This site on a tail fiber protein from Bifidobacterium tissieri poses a mixed chemical problem: it consists largely of loops, where charges of both signs sit among small side chains and exposed backbone. A 75-residue minibinder must complement that surface and repay the cost of displacing its water. All structures and changes in binding described here are computed, and none has been checked by experiment.

Target: MQNRFTEGSLTIRAGWDGQQAWWKRVGNIVFLFGSIRSTYGVNPAAGDPLFDLPVNAAKAENMTCMTNQSWHQVSILASAGSKTVKLVAGESGDWPTGTEIYLSGQYVAV

Starting binder: MSKEKEEKVKKVLLEMADKFDVEVFSESEKGLRLDLKDIPGSGIFVDENDEIHEGKNNSPEVKEYIEKIRKILEQ

Folding the sequences together gives this model.
């Protein structure tokens, strides 16, 4: 009987800490879980890299995530040809150190 | 970060960008950032308060550049 999934921790980029940030892969779909928390003051419109995926996305995937900043949402982007997920769009502002993004979404692996 | 320190730090980051494959190189009011494509989680972010945030998986060679930046910030 073959395994139905694989899983592991997400590799977090500079300026962020993982809060049980991990992934689970079922077939060619990868699901993201947990959250990440900033160690610096964030501008959500700045395109900051957040974490790396275990495998490249087959196509670009924009994922909407909630934050601990007054219910504001941000978009995070997995681009084709890159494993690095980046902050793409959120309401403009100067969000404090400790801003947390609750990971919610999935992408199709190559 | 003073303008003089910022220019020195940026010069070191540009040297890194010539040597490694770059995922992100940015400068903004929040700081200076270089993230590398070759090794997931590799890179450096120097924030507006002159604090260094190191990538999780930096090679020894990358860490040598980070030490150059640390010395600049300590001047």
């Amino acid at each position: 009987m073959q395994n139905r999934f694989t899983e592991g921790s997400l590799t977090i980029r500079a300026g962020w800490d993982g809060q049980q940030a991990w992934w689970k892969r079922v077939g060619n779909i990868v699901f993201l879980f947990g959250s990440i928390r900033s160690t610096y003051g964030v501008n959500p419109a700045a395109g900051d890299p957040l974490f790396d995926l275990p495998v490249n996305a087959a196509k670009a995937e924009n994922m909407t995530c909630m934050t601990n900043q007054s219910w504001h949402q941000v978009s995070i982007l997995a681009s084709a040809g890159s494993k690095t997920v980046k902050l793409v769009a959120g309401e403009s502002g100067d969000w404090p150190t400790g801003t947390e993004i609750y990971l919610s979404g999935q992408y199709v692996a190559v | 970060m003073s303008k003089e320190k910022e220019e020195k730090v940026k010069k070191v980051l540009l040297e890194m960008a010539d040597k490694f494959d770059v995922e992100v190189f940015s400068e903004s009011e929040k700081g200076l950032r270089l993230d590398l494509k070759d090794i997931p989680g590799s890179g450096i972010f120097v924030d507006e308060n002159d604090e260094i945030h190191e990538g999780k998986n930096n090679s020894p060679e990358v860490k040598e550049y980070i030490e150059k930046i640390r010395k600049i910030l300590e001047q």

Swapped positions always belong to the binder, and their contact partners to the target. The starting binder is the first running best.

## Mutant 1

The swaps are E to Q at position 23 and S to L at 42. E23 touches target S82 and T84 and forms a salt bridge with K86, while S42 makes a backbone hydrogen bond with R13. Versus the running best, this variant is probably a much weaker binder. No reliable pose emerges, perhaps because glutamine lacks the charge that pairs with K86.

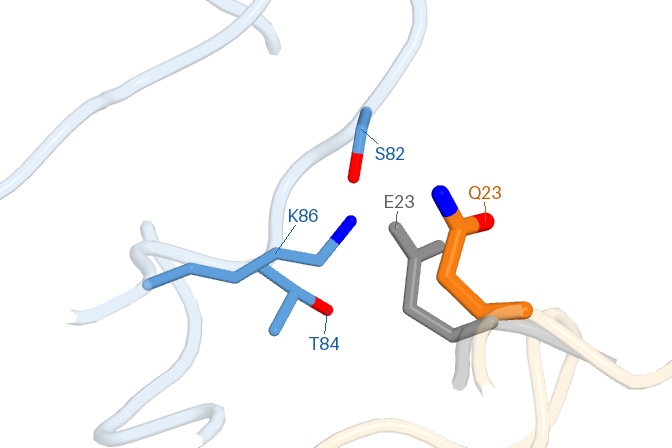
E to Q at 23, overlaid on the earlier pose near S82, T84 and K86, with the old side chain gray, the new one orange and target residues blue. These views use one predicted model apiece and draw its polar contacts as dashes; the text goes by what most predictions agree on, which may be fewer bonds.

## Mutant 2

This mutant combines E to D at position 23, K to G at 30, R to L at 33 and D to P at 47. E23 pairs with target K86 and K30 with D94; R33 bonds to the A14 backbone, and D47 grazes Y40. I'd call it a heavy loser for predicted binding. Its placement is uncertain, and the shortened acid and lost positive charges are all suspects.

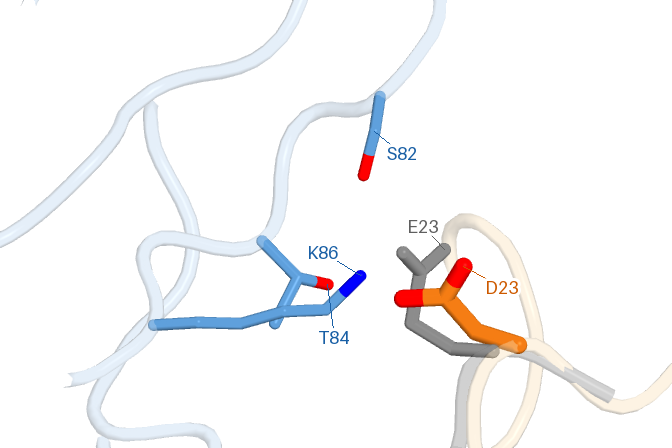
E to D at 23, overlaid on the earlier pose near target S82, T84 and K86.

## Mutant 3

The swaps are E to Y at position 29, I to V at 44, F to V at 45 and E to D at 54. E29 hydrogen-bonds to target N43, F45 rests on Y40, and the others skim A14. The computed result is an affinity gain, making this the running best. Y29 bonds to target D94, V45 contacts both A14 and Y40, and binder R33 gains a hydrogen bond to Y40 and a salt bridge with D48. The smaller valine may let the surfaces settle together, though no swap is isolated.

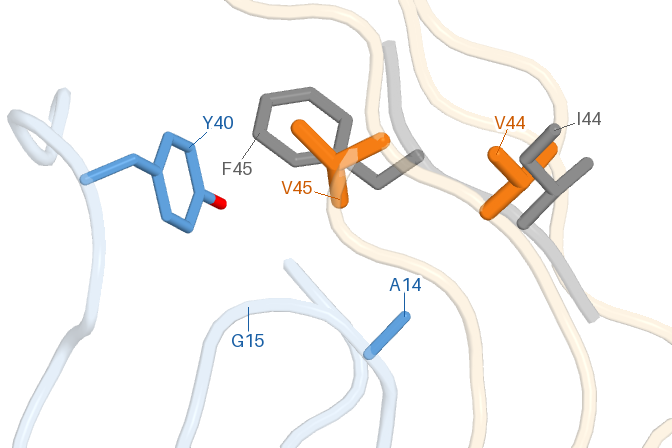
F to V at 45 and I to V at 44, beside target A14, G15 and Y40.

## Mutant 4

Here Y goes to E at position 29, D to E at 35, L to Q at 36 and P to F at 40. Y29 bonds to target D94, D35 and L36 engage R13, and P40 lies against T11 and D52. The variant probably binds far more weakly than the running best. It has no dependable pose, possibly because the R13 contacts are disturbed.

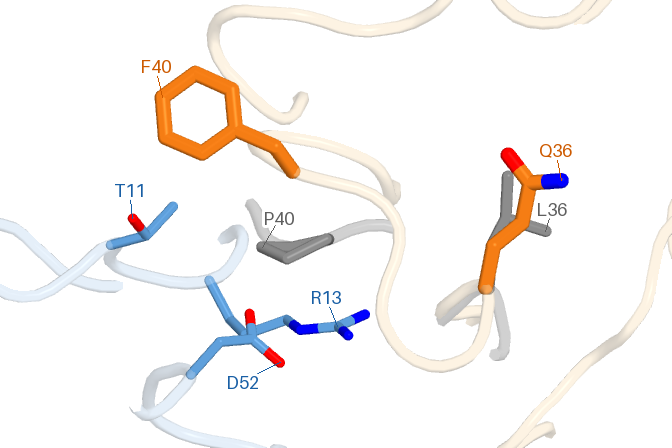
P to F at 40 and L to Q at 36, overlaid on the earlier pose near target T11, R13 and D52.

## Mutant 5

The swaps are E to L at position 23, R to P at 33, S to D at 42 and D to N at 54. E23 and R33 pair with target K86 and D48, S42 bonds to R13, and D54 brushes A14. I'd expect a clear loser, by a wide margin. The model cannot place it confidently; two salt bridges become impossible, and proline may distort the binder's second strand.

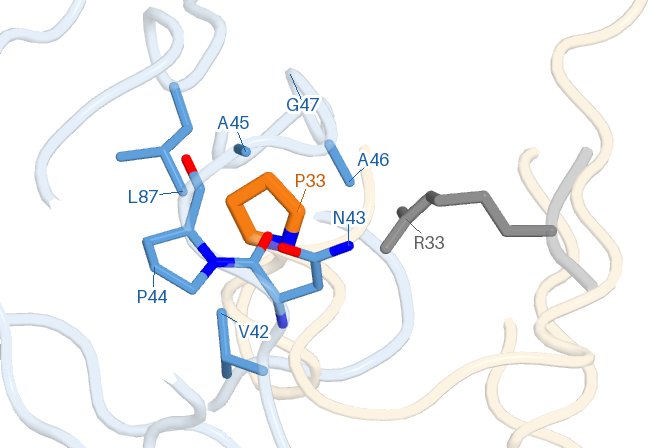
R to P at 33, overlaid on the earlier pose near target V42 through G47.

## Mutant 6

This mutant has D to F at position 35 and D to S at 54. D35 forms a salt bridge with target R13 and touches P49, whereas D54 only grazes A14. The prediction flags a large affinity loss. F35 lies against R13, A14 and P49, but binder Y29 loses D94 and binder R33 loses its bond to A14. Nonpolar bulk seems a poor substitute for the charge pair.

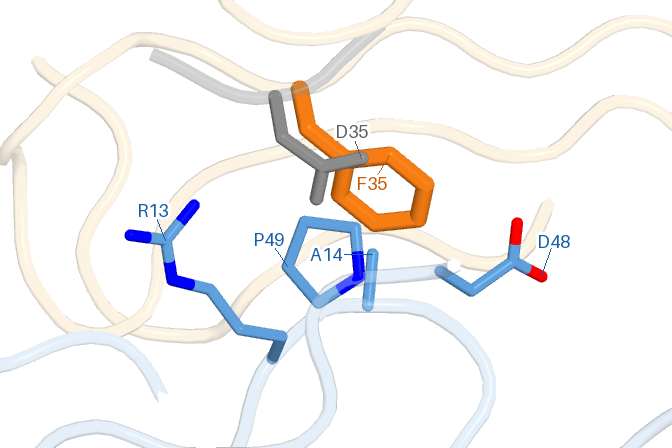
D to F at 35, beside target R13, A14, D48 and P49.

## Mutant 7

The swaps are R to Y at position 33, D to W at 35, L to Y at 36 and G to F at 55. R33 contacts target A14, Y40, D48 and P49; D35 and L36 hold R13; G55 skims A14. Versus the running best, binding is probably much weaker. No credible pose is found, and four new aromatics may crowd this polar patch.

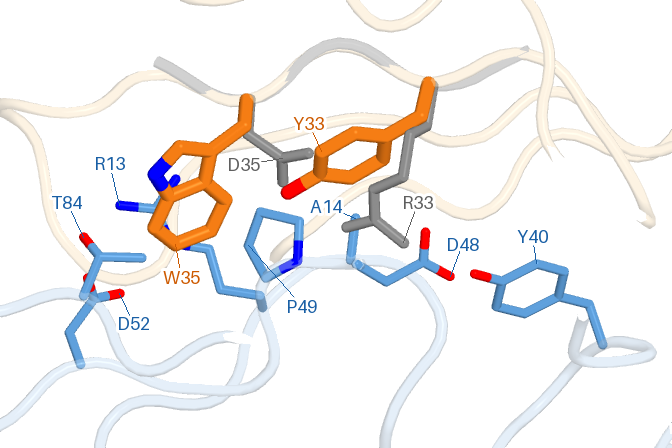
R to Y at 33 and D to W at 35, overlaid on the earlier pose near target R13, Y40, D48 and P49.

## Mutant 8

Here E goes to R at position 23, S to Y at 28, I to M at 39 and P to Q at 40. E23 pairs with target K86, S28 grazes N43, I39 makes a backbone bond with R13, and P40 meets T11 and D52. I'd call this a major loser for modelled binding. The pose is unresolved, and repulsion between the new arginine and K86 may contribute.

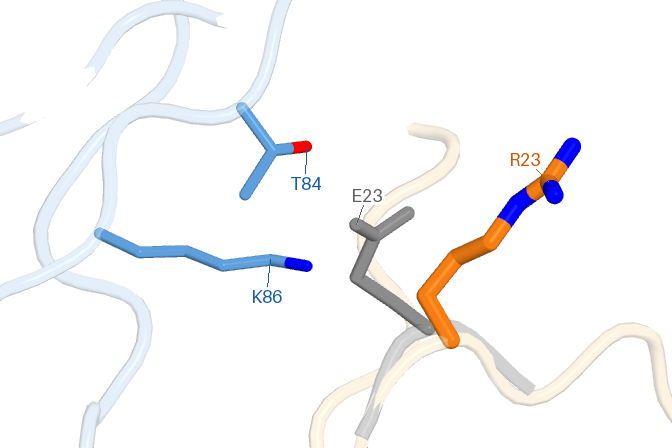
E to R at 23, overlaid on the earlier pose near target T84 and K86.

## Mutant 9

The swaps are E to D at position 23, I to L at 39, V to A at 45 and D to Q at 54. E23 engages target K86, I39 bonds to R13, V45 covers A14 and Y40, and D54 brushes A14. A steep affinity loss is predicted. No pose is trustworthy, perhaps because aspartate and alanine fall short of their partners.

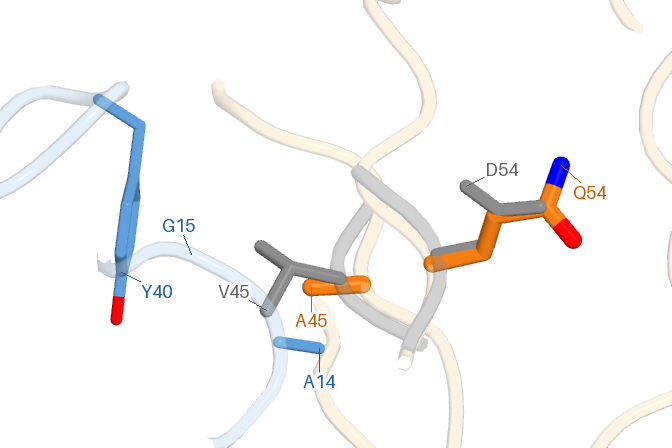
V to A at 45 and D to Q at 54, overlaid on the earlier pose near target A14, G15 and Y40.

## Mutant 10

This mutant has R to V at position 33 and L to K at 36. R33 bonds to target A14, Y40 and D48, and the L36 backbone to R13. It is probably far weaker than the running best. Docking is uncertain: valine cannot reproduce arginine's side-chain bonds, and lysine adds positive charge near R13.

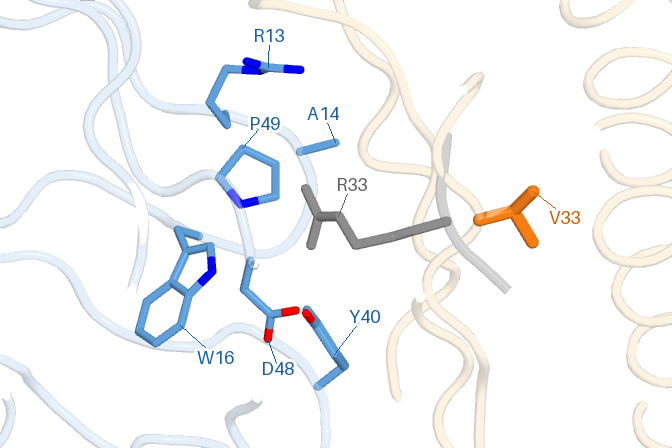
R to V at 33, with target R13, A14, Y40, D48 and P49.

## Mutant 11

The swaps are V to A at position 24 and K to E at 56. V24 rests on target P49, and K56 forms a salt bridge with D17. I'd call the pair a predicted winner, and it becomes the running best. A24 keeps P49, while E56 contacts T11 and bonds to the I12 backbone. Binder Y29 and D35 add packing against N43 and R13. The new contacts may outweigh the lost salt bridge, but neither swap is tested alone.

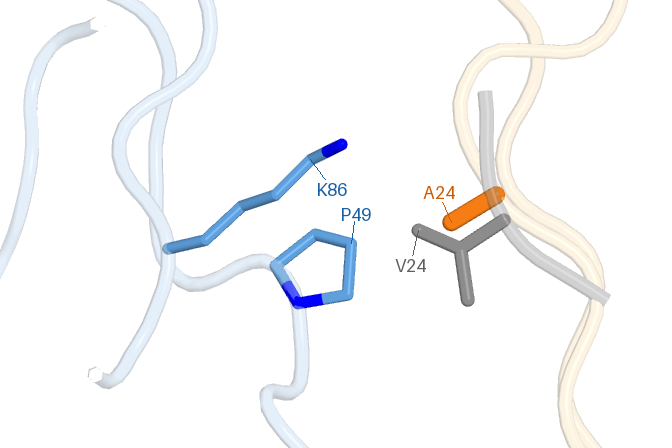
V to A at 24, beside target P49 and K86.

## Mutant 12

Here K goes to S at position 30 and H to Y at 53. K30 touches target G41 and N43 and pairs with D94; H53 lies against G15 and Y40 and hydrogen-bonds to T39. The computation flags a large affinity loss. It yields no convincing pose; serine cannot make the salt bridge, and tyrosine may be too long for histidine's place.

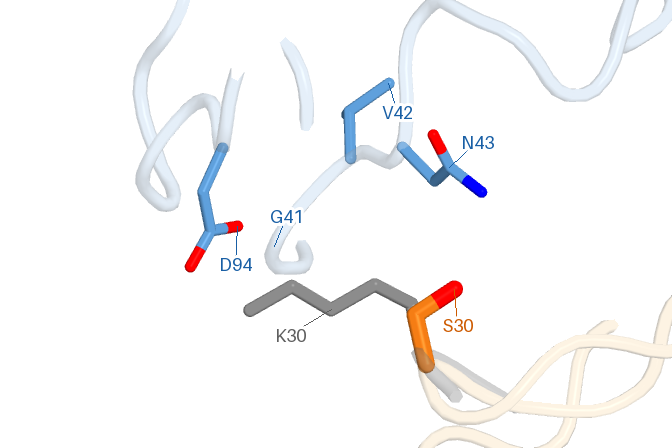
K to S at 30, overlaid on the earlier pose near target G41, V42, N43 and D94.

## Mutant 13

The swaps are Y to P at position 29, V to F at 45, D to E at 54 and N to D at 57. Y29 touches target N43, V45 covers A14 and Y40, and D54 and N57 graze A14 and T11, respectively. Versus the running best, this is probably a much weaker binder. P29 makes no lasting contact, F45 keeps only Y40, and binder R33 loses Y40 and D48. This reverses changes seen in mutant 3, suggesting that phenylalanine is too bulky at 45.

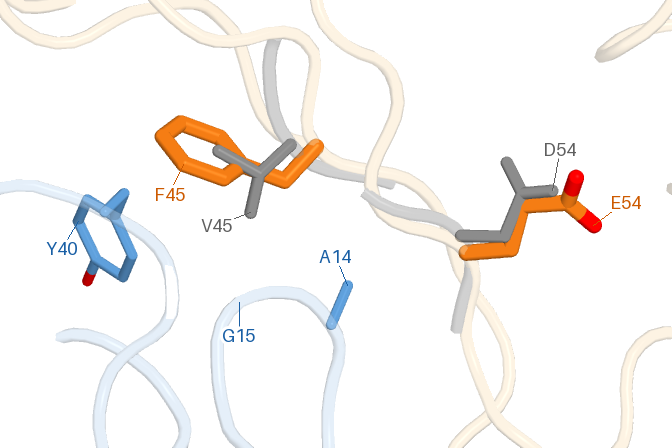
V to F at 45 and D to E at 54, beside target A14, G15 and Y40.

## Mutant 14

This mutant combines E to F at position 23, Y to H at 29, P to F at 40 and G to D at 41. E23 pairs with target K86, Y29 touches N43, and P40 and G41 meet D52. I'd expect it to lose badly on binding. It cannot be placed reliably, possibly because one acid leaves K86 while another arrives beside acidic D52.

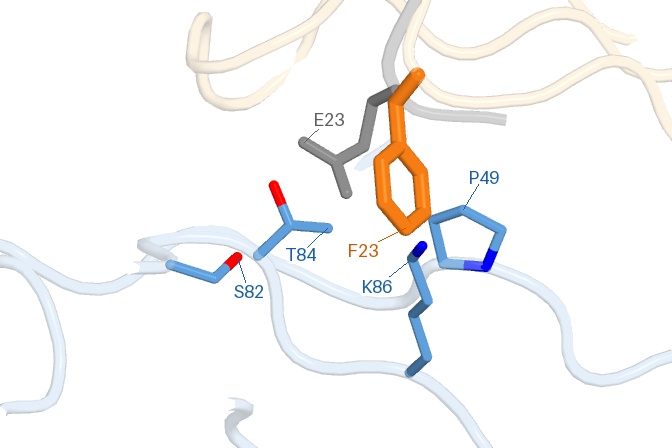
E to F at 23, overlaid on the earlier pose near target P49, S82, T84 and K86.

## Mutant 15

The swaps are S to R at position 26, Y to P at 29, V to I at 44 and D to E at 54. S26 grazes target D48, Y29 touches N43, and the others skim A14. An affinity gain is predicted, and this becomes the running best. R26 forms a salt bridge with D48, rests on A45 and bonds to both the side chain and backbone of N43, which binder S28 now also touches. Arginine's reach is the likeliest cause, since the other three add no direct contact.

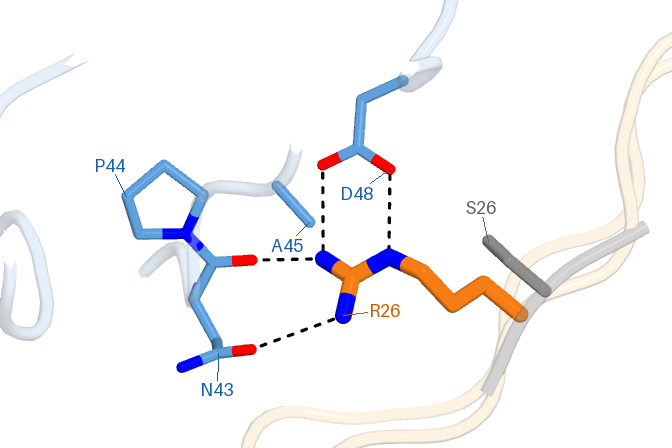
S to R at 26, beside target N43, P44, A45 and D48.

## Mutant 16

Here R goes to I at position 26, P to R at 40, E to I at 54 and E to D at 56. R26 holds target N43 and D48, P40 meets T11 and D52, E54 brushes A14, and E56 bonds to I12. The variant probably binds about as well as the running best, which is retained. I26 makes only glancing contacts, but R40 adds K83 and bonds to N56 and the L53 and P54 backbones, while D56 bonds further to I12. Gains and losses may cancel.

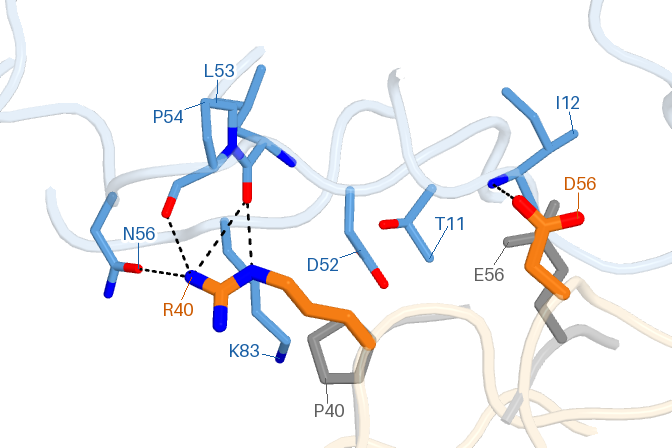
P to R at 40 and E to D at 56, beside target T11, I12, D52, L53, P54, N56 and K83.

## Mutant 17

The swaps are K to F at position 30, P to M at 40, D to L at 47 and E to K at 54. K30 pairs with target D94, P40 meets T11 and D52, D47 touches Y40, and E54 skims A14. I'd call it a heavy loser for predicted binding. No firm pose appears, and losing the lysine's charge is again a plausible contributor.

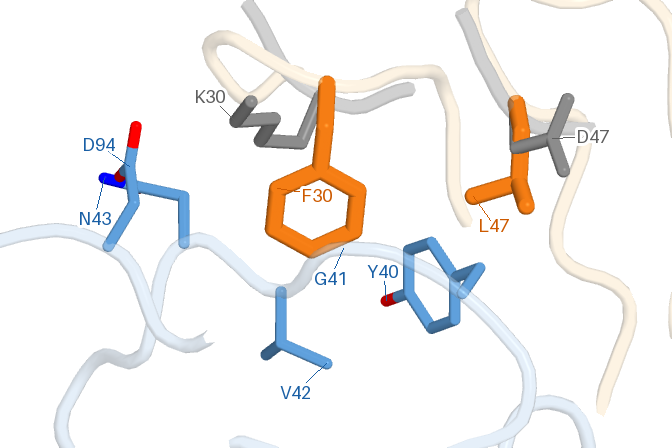
K to F at 30 and D to L at 47, overlaid on the earlier pose near target Y40 through N43 and D94.

## Mutant 18

This mutant has E to D at position 23, R to S at 26, V to Y at 45 and I to V at 69. E23 and R26 pair with target K86 and D48, V45 covers A14 and Y40, and I69 makes no persistent contact. The model flags a large affinity loss. The pose is doubtful, perhaps because side chains shorten at two salt bridges while bulk returns at 45.

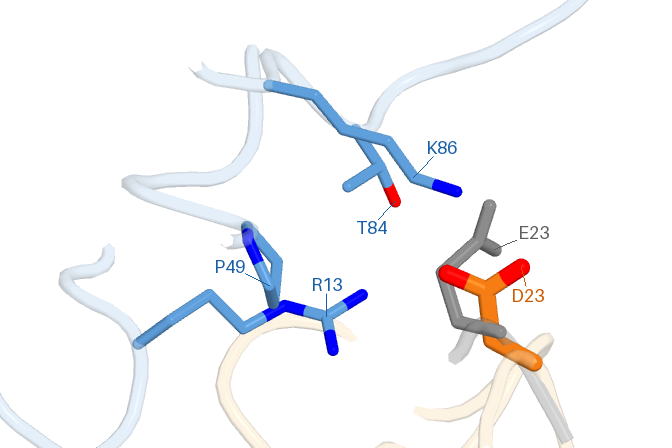
E to D at 23, with target R13, P49, T84 and K86.

## What the predictions favor

Mutant 15 is the overall best, with a confidently modelled interface and far better predicted binding than the start. It differs from the start by A24, R26, P29, V45 and E56.

Final binder: MSKEKEEKVKKVLLEMADKFDVEAFRESPKGLRLDLKDIPGSGIVVDENDEIHEGENNSPEVKEYIEKIRKILEQ

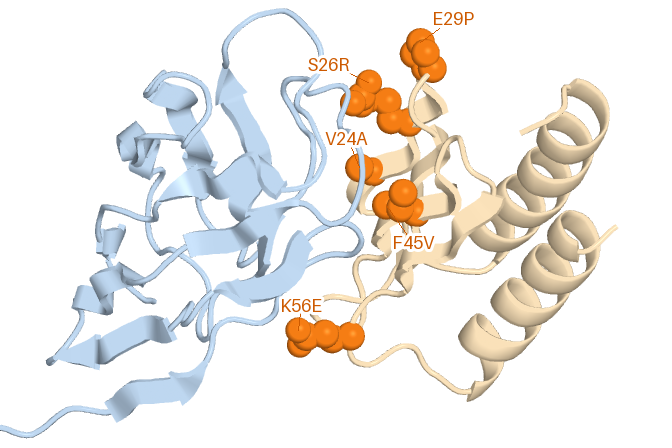
The whole final complex, with the target pale blue, the binder pale orange and side chains that differ from the start as orange spheres.

The predictions favor well-placed charges: binder E23 for target K86, K30 for D94, D35 for R13, and R33, which in the final model bonds to the A14 and P49 backbones. Every mutant altering one of these fares much worse, although always alongside other swaps. A long basic side chain at 26 suits target N43 and D48, but appears dispensable when contacts grow elsewhere, as with arginine at 40.

The models also favor valine at 45 against target A14 and Y40, histidine at 53 by T39, and an acid at 56 near the I12 backbone. Alanine at 24 suffices for target P49, and binder positions 29 and 54 accept varied side chains. The changes to avoid are aromatic bulk at 35 or 45, shortening or neutralizing E23, and disturbing binder positions 36, 41 and 42, whose backbone bonds hold target R13 and D52.